# A nanobody against the sensor of an ECF-type sigma factor

The site on this Chitinophagaceae protein, a sensor of an ECF-type sigma factor, posed a problem of mixed chemistry. Its largely helical surface set hydrophobic side chains among flexible, charged ones, so a binder had to cover the former without burying the latter unpaired.

Target sequence, possibly one domain of the protein: MKRILPFVILFTLSFAYSTQAQRSQSEKIEALKIAFLTERLQLTSSEAQQFWPVYQSYQNEVKGLRVDRKDGDILENEEKLLAIKKKYRPSFEKVIGADKTSRLYQAEKDFRTVLIKRLRNQRKN

Starting nanobody: EVQLVESGGGLVQPGGSLRLSCAASGYTSSILSMGWYRQAPGKGREFVAAIYAGGFLKYADSVKGRFTISRDNSKNTVYLQMNSLRAEDTAVYYCAATDLDDGFKDYWGQGTQVTVSS

Structure prediction before any mutation:
């Protein structure tokens, strides 16, 4: 079974490369983040549906800072990051409440720890 | 392992509707997301819609307002309701799932043809 499986996998991967695109690593990481934060914040389905579009907008603004960092002062960029977080706090509170919003930033840190550990394990395997 | 089987494709006139189904079988308890991608002849595969753990739905801009993704209460079958179909929706539609426990392995169905033509 195992030895036949590797042969079949190699053959089908060559065939799939000819006929199908593979999903990117970032799409898979997004799926993990959604599952992780939804569970950690105990979001209901209704909360999740309202939360994730707001979170995406927030993340897009944060990504904009990372693109600009090499042209700006590090302290100025930290100040801009804080401003973005303060800007979005009311929007998060409206959709998931103050208690879950207060836990969001620690949950983001926890996710990064889980993600780094998982990616490290994938490289060793 | 997870196996995905699509159904519901076919030939439909512009403005018509189709409902695609994707049944997942095997060990499905760690699926993070299920969704739909499509590939027109000579083009790359593009994202259409997905449903994530916890019920979050995501749509490509090109299908918002016309397509609706939903999940059976068992969470093993995902549907794509396609309304107001246009010629540019013609493609092979693939169901995909991402599984946490199998190293973020992607599972793909074999695809179902959707043709929108007069």
């Amino acid at each position: 079974m195992k030895r036949i499986l590797p042969f079949v996998i190699l053959f089908t991967l060559s065939f799939a490369y000819s006929t199908q695109a593979q999903r990117s690593q970032s799409e898979k990481i997004e799926a993990l983040k959604i599952a992780f934060l939804t569970e950690r914040l105990q979001l209901t389905s209704s909360e999740a549906q309202q939360f994730w579009p707001v979170y995406q907008s927030y993340q897009n603004e944060v990504k904009g800072l990372r693109v600009d960092r090499k042209d700006g002062d590090i302290l100025e960029n930290e100040e801009k990051l804080l401003a973005i977080k303060k800007k979005y706090r009311p929007s998060f509170e409206k959709v998931i409440g103050a208690d879950k919003t207060s836990r969001l930033y620690q949950a983001e840190k926890d996710f990064r720890t889980v993600l780094i550990k998982r990616l490290r394990n994938q490289r060793k395997n | 392992e997870v196996q995905l089987v699509e159904s519901g494709g076919g030939l439909v006139q512009p403005g018509g509707s189709l409902r695609l189904s994707c049944a997942a079988s095997g060990y499905t308890s760690s699926i993070l997301s299920m969704g739909w991608y499509r590939q027109a002849p000579g083009k790359g595969r593009e994202f259409v819609a997905a449903i994530y753990a916890g019920g979050f739905l995501k749509y490509a801009d090109s299908v918002k307002g016309r397509f609706t993704i939903s999940r059976d209460n068992s969470k093993n079958t995902v549907y794509l309701q396609m309304n107001s179909l246009r010629a540019e929706d013609t493609a092979v539609y693939y169901c995909a799932a991402t599984d946490l426990d199998d190293g973020f392995k992607d599972y793909w169905g074999q695809g179902t043809q959707v043709t929108v033509s007069s």

All structures and outcomes were computed rather than measured, with each effect judged by comparing scores for the predicted interfaces. Numbering is sequential along each chain, not by antibody convention.

In the starting model, the binder's CDR2 lay against target Ala31, Ile34, Ala35, Gln49 and Trp52. Its CDR3 faced target Leu32 and the basic residues Arg23, Lys28 and Arg118.

## Round 1: A97M+T98R+D106R

A97M+T98R+D106R came out far behind the starting design in the prediction. Binder Thr98 had hydrogen-bonded to target Arg23, and binder Asp106 had formed salt bridges with Arg23 and Lys28. The variant could not be placed reliably, but two new arginines facing these positive charges plausibly caused repulsion.

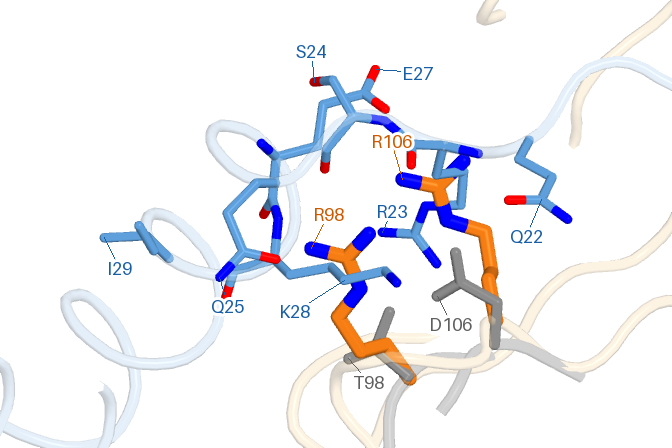
D106R and T98R overlaid on the earlier pose near target Arg23 and Lys28, with old side chains gray, new ones orange and target residues blue. In every panel, a dashed line is a polar contact in that particular model; a bond that most other predictions lack is treated as absent in the text.

## Round 2: S33T+Y52D+F104G

S33T+Y52D+F104G was far inferior by the score, with no dependable binding geometry. Binder Tyr52 had covered target Ala31 and Ile34, while Phe104 had rested against target Lys28, Leu32 and Arg118. Removing both rings probably cost too much nonpolar contact.

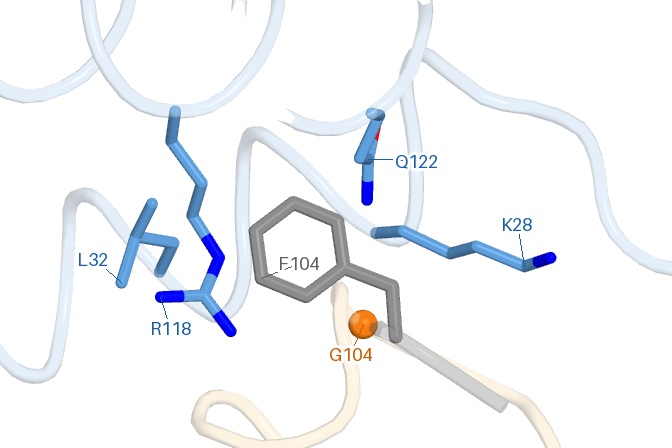
F104G overlaid on the earlier pose, with target Lys28, Leu32 and Arg118.

## Round 3: L57S+T98W+L100Q

L57S+T98W+L100Q came out about level, so the starting design stayed. Binder Ser57 hydrogen-bonded to target Gln49, Gln100 added a hydrogen bond to Arg118, and Trp98 leaned on Lys28. Losses may have offset these gains: both leucines' packing disappeared, as did the bonds from binder positions 98 and 106 to Arg23 and from Gly54 to target Ser45.

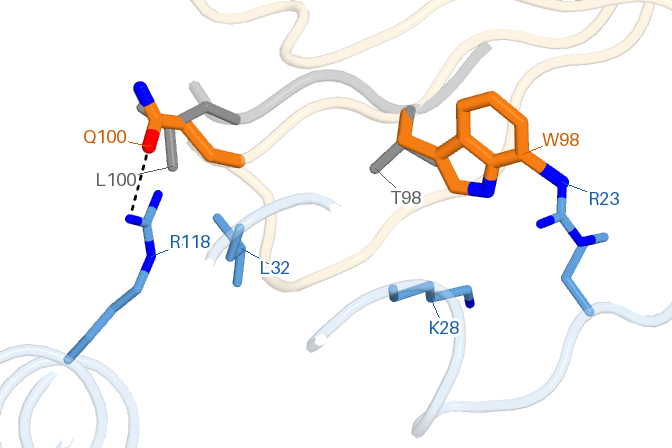
L100Q and T98W beside target Arg23, Lys28 and Arg118.

## Round 4: F56L+A96G+T98S

The prediction put F56L+A96G+T98S far behind, and its placement was uncertain. Binder Phe56 had spanned target Ile34, Gln49 and Trp52. Leucine may have lacked the flat face suited to that patch, though the two CDR3 replacements near target Arg23 could also have mattered.

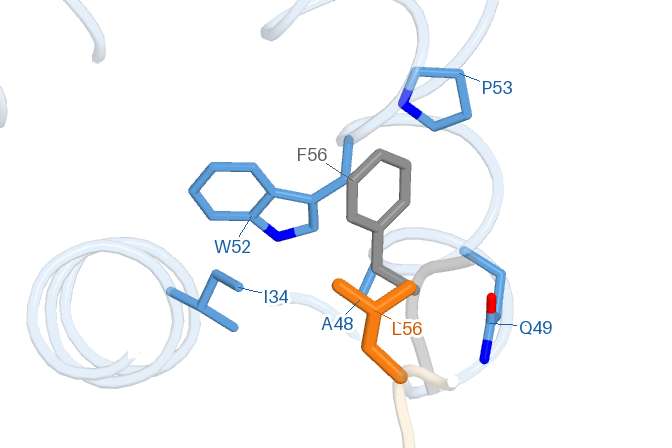
F56L with target Ile34, Gln49 and Trp52.

## Round 5: Y52H+F56I+L100I

Y52H+F56I+L100I scored as far inferior and gave no trustworthy complex. Both binder rings flanking target Ile34 changed at once, one to a smaller, more polar ring and the other to a branched chain. Poorer coverage was a likely cause, inseparable from the change opposite target Arg118.

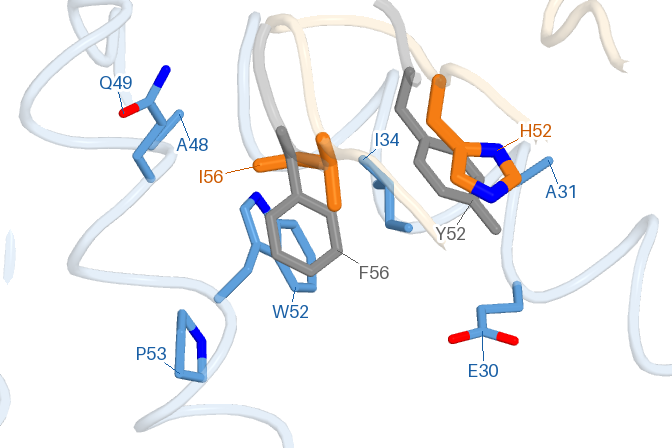
F56I and Y52H around target Ala31, Ile34 and Trp52.

## Round 6: F56G+L57D+A97L

F56G+L57D+A97L fell far behind in the prediction, without a settled orientation. Glycine left the binder no side chain to lay against target Ile34 and Trp52. The variant also put a charge where binder Leu57 had touched target Gln49, and added bulk near Arg23.

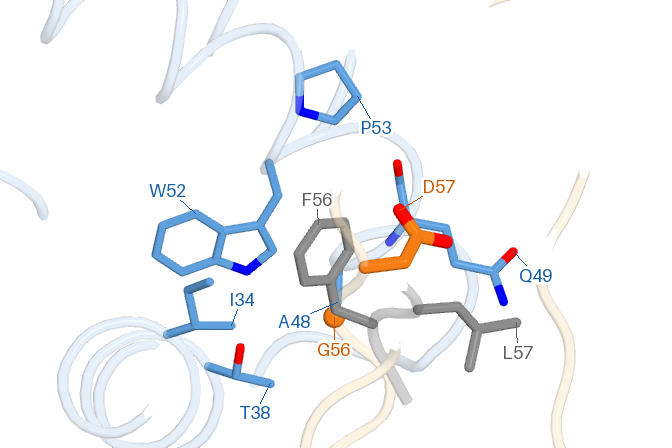
F56G and L57D facing target Ile34, Gln49 and Trp52.

## Round 7: A53N+F56W+D106E

A53N+F56W+D106E was plainly inferior by the score. Aromatic character at binder position 56 and negative charge at 106 were kept, but all three side chains grew, including the one against target Ala35. Crowding was possible, though the model was too uncertain to show it.

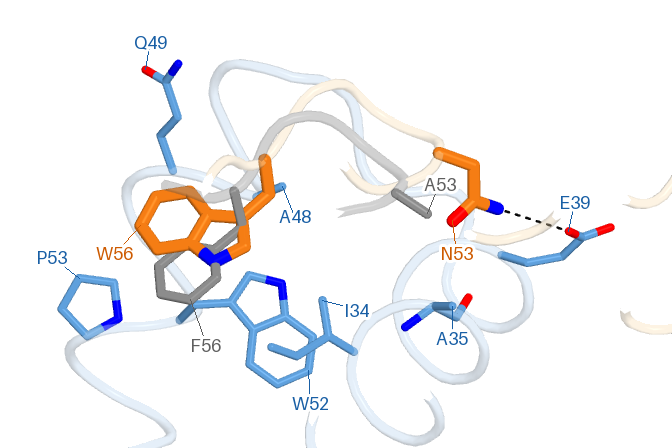
F56W and A53N near target Ile34, Ala35 and Trp52.

## Round 8: S33A+L57I+D99T

S33A+L57I+D99T was roughly equal by the score and was not carried forward. Binder Ile57 kept the backbone hydrogen bond to target Gln49, which needs no particular side chain. Position 33 only grazed the target and position 99 made no lasting contact, consistent with the unchanged outcome.

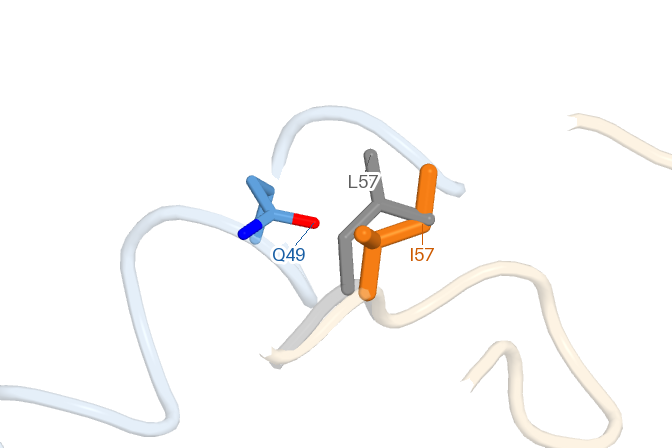
L57I beside target Gln49.

## Round 9: Y52R+A53T+T98S

Y52R+A53T+T98S came out far behind, with no reliable arrangement predicted. Binder Tyr52 and Ala53 had met a nonpolar stretch formed by target Ala31, Ile34 and Ala35. A charged chain and a bulkier polar neighbor probably suited it poorly.

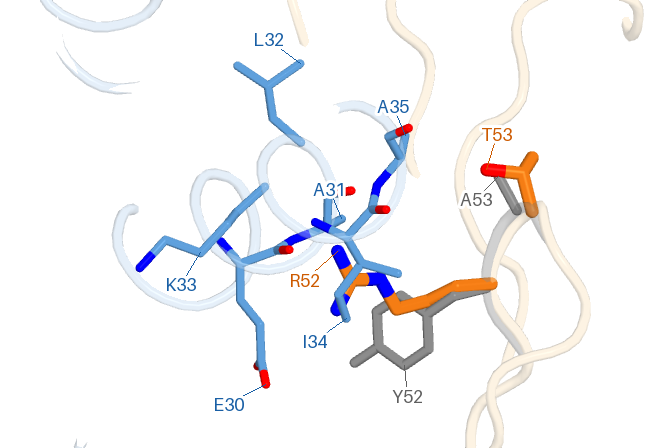
Y52R and A53T overlaid on the earlier pose, with target Ala31, Ile34 and Ala35.

## Round 10: S33Y+G54H+D106T

By the score, S33Y+G54H+D106T was far inferior, and its docking remained unresolved. Binder Gly54 had come close enough to target Ser45 for a backbone hydrogen bond. Rings there and at position 33 may have obstructed the approach, while Thr106 gave up the charge that had paired with target Arg23 and Lys28.

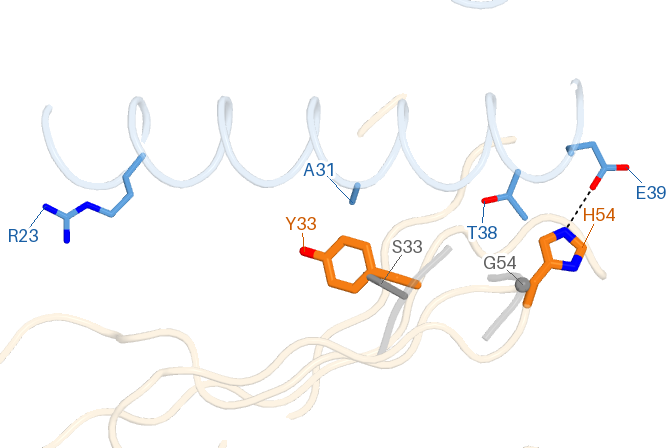
G54H and S33Y with target Arg23, Ala31, Thr38 and Glu39.

## Round 11: G55S+F104L+D106G

G55S+F104L+D106G came out ahead and became the best design so far. Binder Leu104 kept contact with target Lys28 and Leu32, left Arg118 and reached Ile29, and its backbone bond moved from Lys28 to Gln122. Gly106 surrendered both salt bridges, and Ser55 remained peripheral.

Elsewhere, binder Tyr37 gained a hydrogen bond to target Glu27 and Ala96 met Arg23, while Leu100 lost its backbone bond to Arg118. A better-seated CDR3 may have outweighed the lost ion pairs, though no single replacement could be credited.

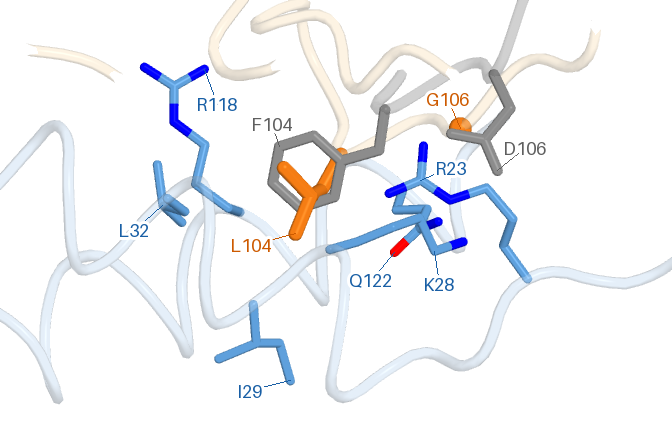
F104L and D106G among target Arg23, Lys28, Ile29, Leu32 and Gln122.

## Round 12: F56T+D101Y+G106Y

F56T+D101Y+G106Y was far inferior to the round 11 design by the score and could not be positioned with confidence. Threonine removed the binder's ring from target Ile34, Gln49, Trp52 and Pro53. The tyrosines added bulk near target Lys28 and Arg118, the latter previously bonded to binder Asp101's backbone. Either kind of change could have hurt.

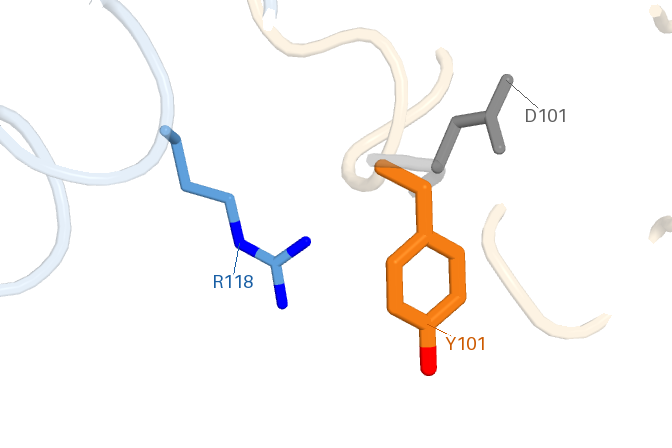
D101Y overlaid on the earlier pose beside target Arg118.

## Round 13: Y52F+L100T+K105L

Y52F+L100T+K105L landed far behind in the prediction, with an ill-defined complex. The binder lost a hydroxyl near target Ala31 and Ile34, shortened the side chain against Arg118 and shed a charge that had only brushed Lys28. These contacts did not explain so large a drop.

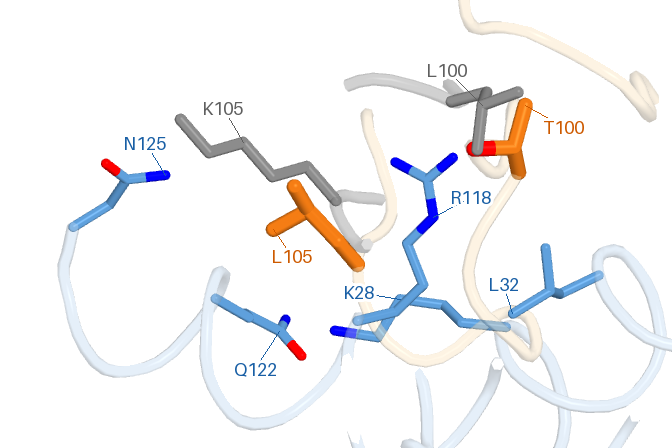
L100T and K105L overlaid on the earlier pose, with target Lys28, Leu32 and Arg118.

## Round 14: F56Y

F56Y was superior by the score and was carried forward. Binder Tyr56 still lay against target Ile34, Gln49 and Trp52, though no longer Pro53. Binder Leu104 gained a backbone bond to Lys28, and Ala96 lost contact with Arg23. The gain belonged to this lone replacement, but the hydroxyl had no evident partner, so it may have worked through a small shift in seating.

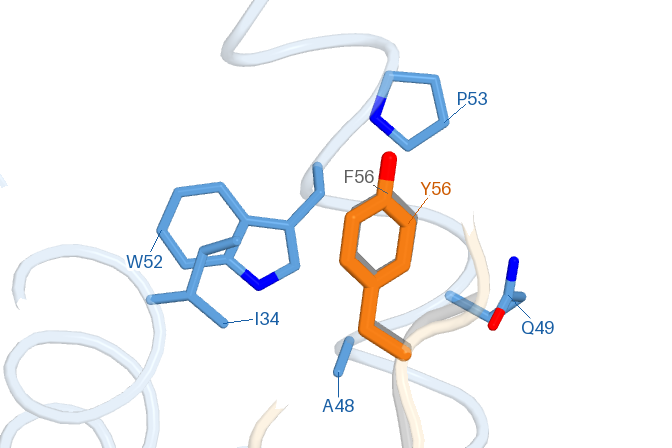
F56Y against target Ile34, Gln49 and Trp52.

## Round 15: Y52F+A53P+T98F

Y52F+A53P+T98F came out far behind the round 14 design, with no credible placement. In that design, binder Tyr52 hydrogen-bonded to target Glu27, which phenylalanine's ring cannot do. Proline may also have strained CDR2 beside target Ala35, and Phe98 replaced a threonine lying against Lys28 and Ala31.

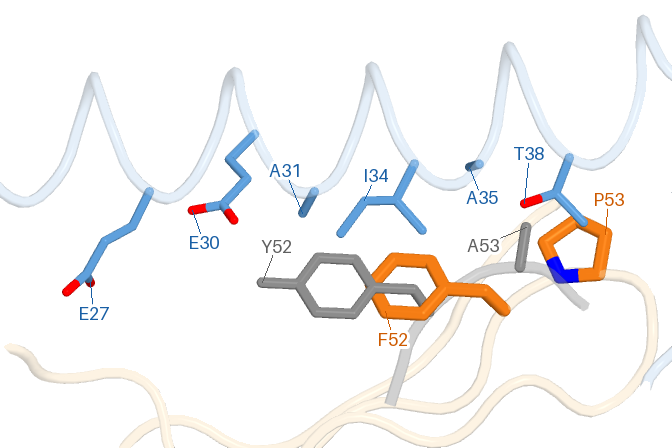
Y52F and A53P near target Glu27, Ala31, Ile34 and Ala35.

## Round 16: S33M+D99S+L100D

S33M+D99S+L100D proved superior by the score and became the best design so far. Binder Asp100 kept leucine's contact with target Arg118 and added a salt bridge. Met33 touched the target only lightly, and Ser99 had no stable partner. Binder Trp108 gained contact with target Ala21, while Leu104 lost its backbone bond to Lys28. The new charge pair was the likeliest explanation, although it was not tested alone.

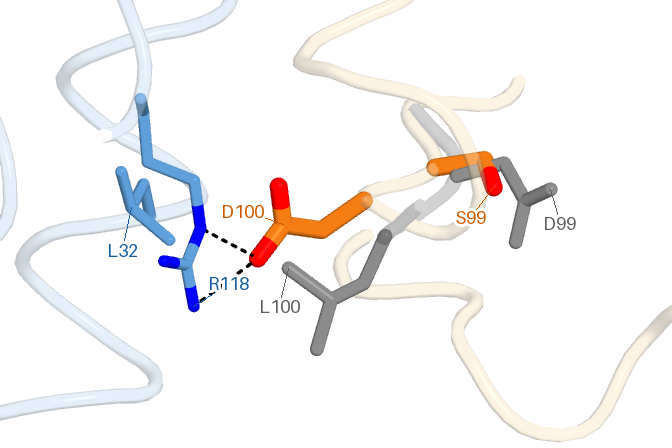
L100D and D99S with target Leu32 and Arg118.

## Round 17: Y107Q

Y107Q came out plainly behind the round 16 design. Both residues merely skimmed target Arg23, yet contacts changed elsewhere. The backbones of binder Ser99 and Gly103 bonded to target Lys28, while Leu104 left Ile29 and Trp108 left Ala21. The tyrosine may have supported a CDR3 shape whose nonpolar contacts were worth more than the new bonds.

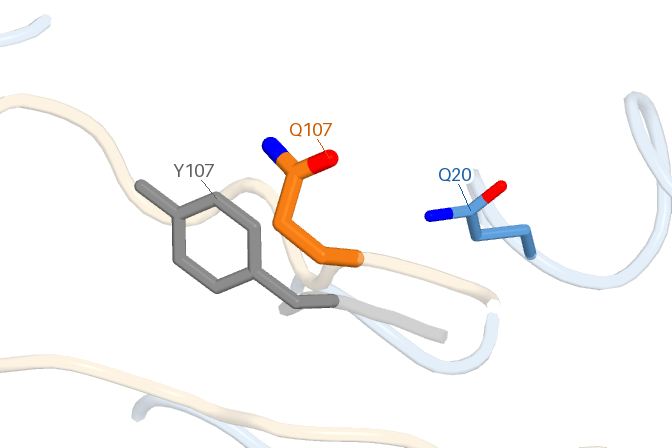
Y107Q with target Gln20.

## Round 18: Y52W+A97V+G106K

Y52W+A97V+G106K was far inferior by the score. Binder Trp52 still covered target Ala31 and Ile34, and Lys106 formed a salt bridge with Glu27 and lay along Lys28. However, Val97 lost the backbone bond to target Arg23, Thr98 lost its bond to the same arginine, and Trp108 left both Ala21 and Arg23. Losing this cluster probably outweighed the new ion pair.

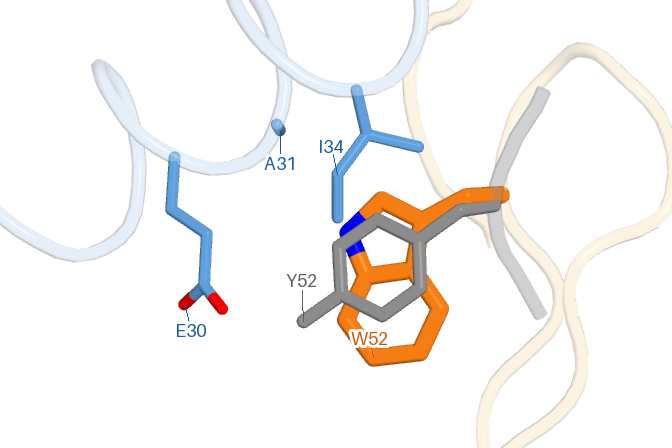
Y52W beside target Glu30, Ala31 and Ile34.

## What this target wants from a binder

The best design overall came from round 16 and carried S33M+G55S+F56Y+D99S+L100D+F104L+D106G. It came out far ahead of the start, with a moderately confident predicted interface.

Final nanobody: EVQLVESGGGLVQPGGSLRLSCAASGYTSSILMMGWYRQAPGKGREFVAAIYAGSYLKYADSVKGRFTISRDNSKNTVYLQMNSLRAEDTAVYYCAATSDDDGLKGYWGQGTQVTVSS

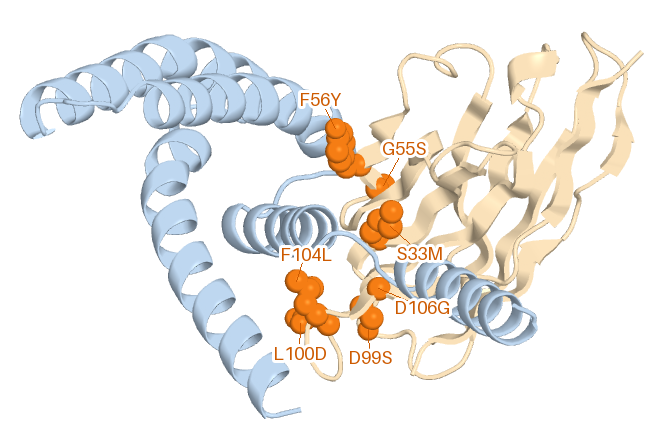
The whole final complex, with the target pale blue, the binder pale orange and side chains that differ from the start as orange spheres.

The predictions favored two binder tyrosines around target Ile34: Tyr52 toward Ala31, and Tyr56 toward Gln49 and Trp52. They also favored keeping Ala53 and Gly54 small, while position 57, bonded through its backbone, tolerated serine or isoleucine. Binder Leu32 against target Ala31 and Leu32, and Lys58 paired with Glu30, were present at both start and finish but never varied.

In CDR3, the predictions favored aspartate at 100 opposite target Arg118, leucine at 104 against Ile29 and Leu32, glycine at 106 and tyrosine at 107. Binder Ala97 and Thr98 hydrogen-bonded to target Arg23, with framework Tyr37 and Trp108 resting against it.

What the predictions disfavored was replacing Tyr52, losing the ring at 56, enlarging positions 53, 54 or 97, and putting positive charge at 106. These warnings came from combined replacements, so each remains tentative. Overall, the models favored close nonpolar contact and an intact cluster around target Arg23 over simply adding salt bridges.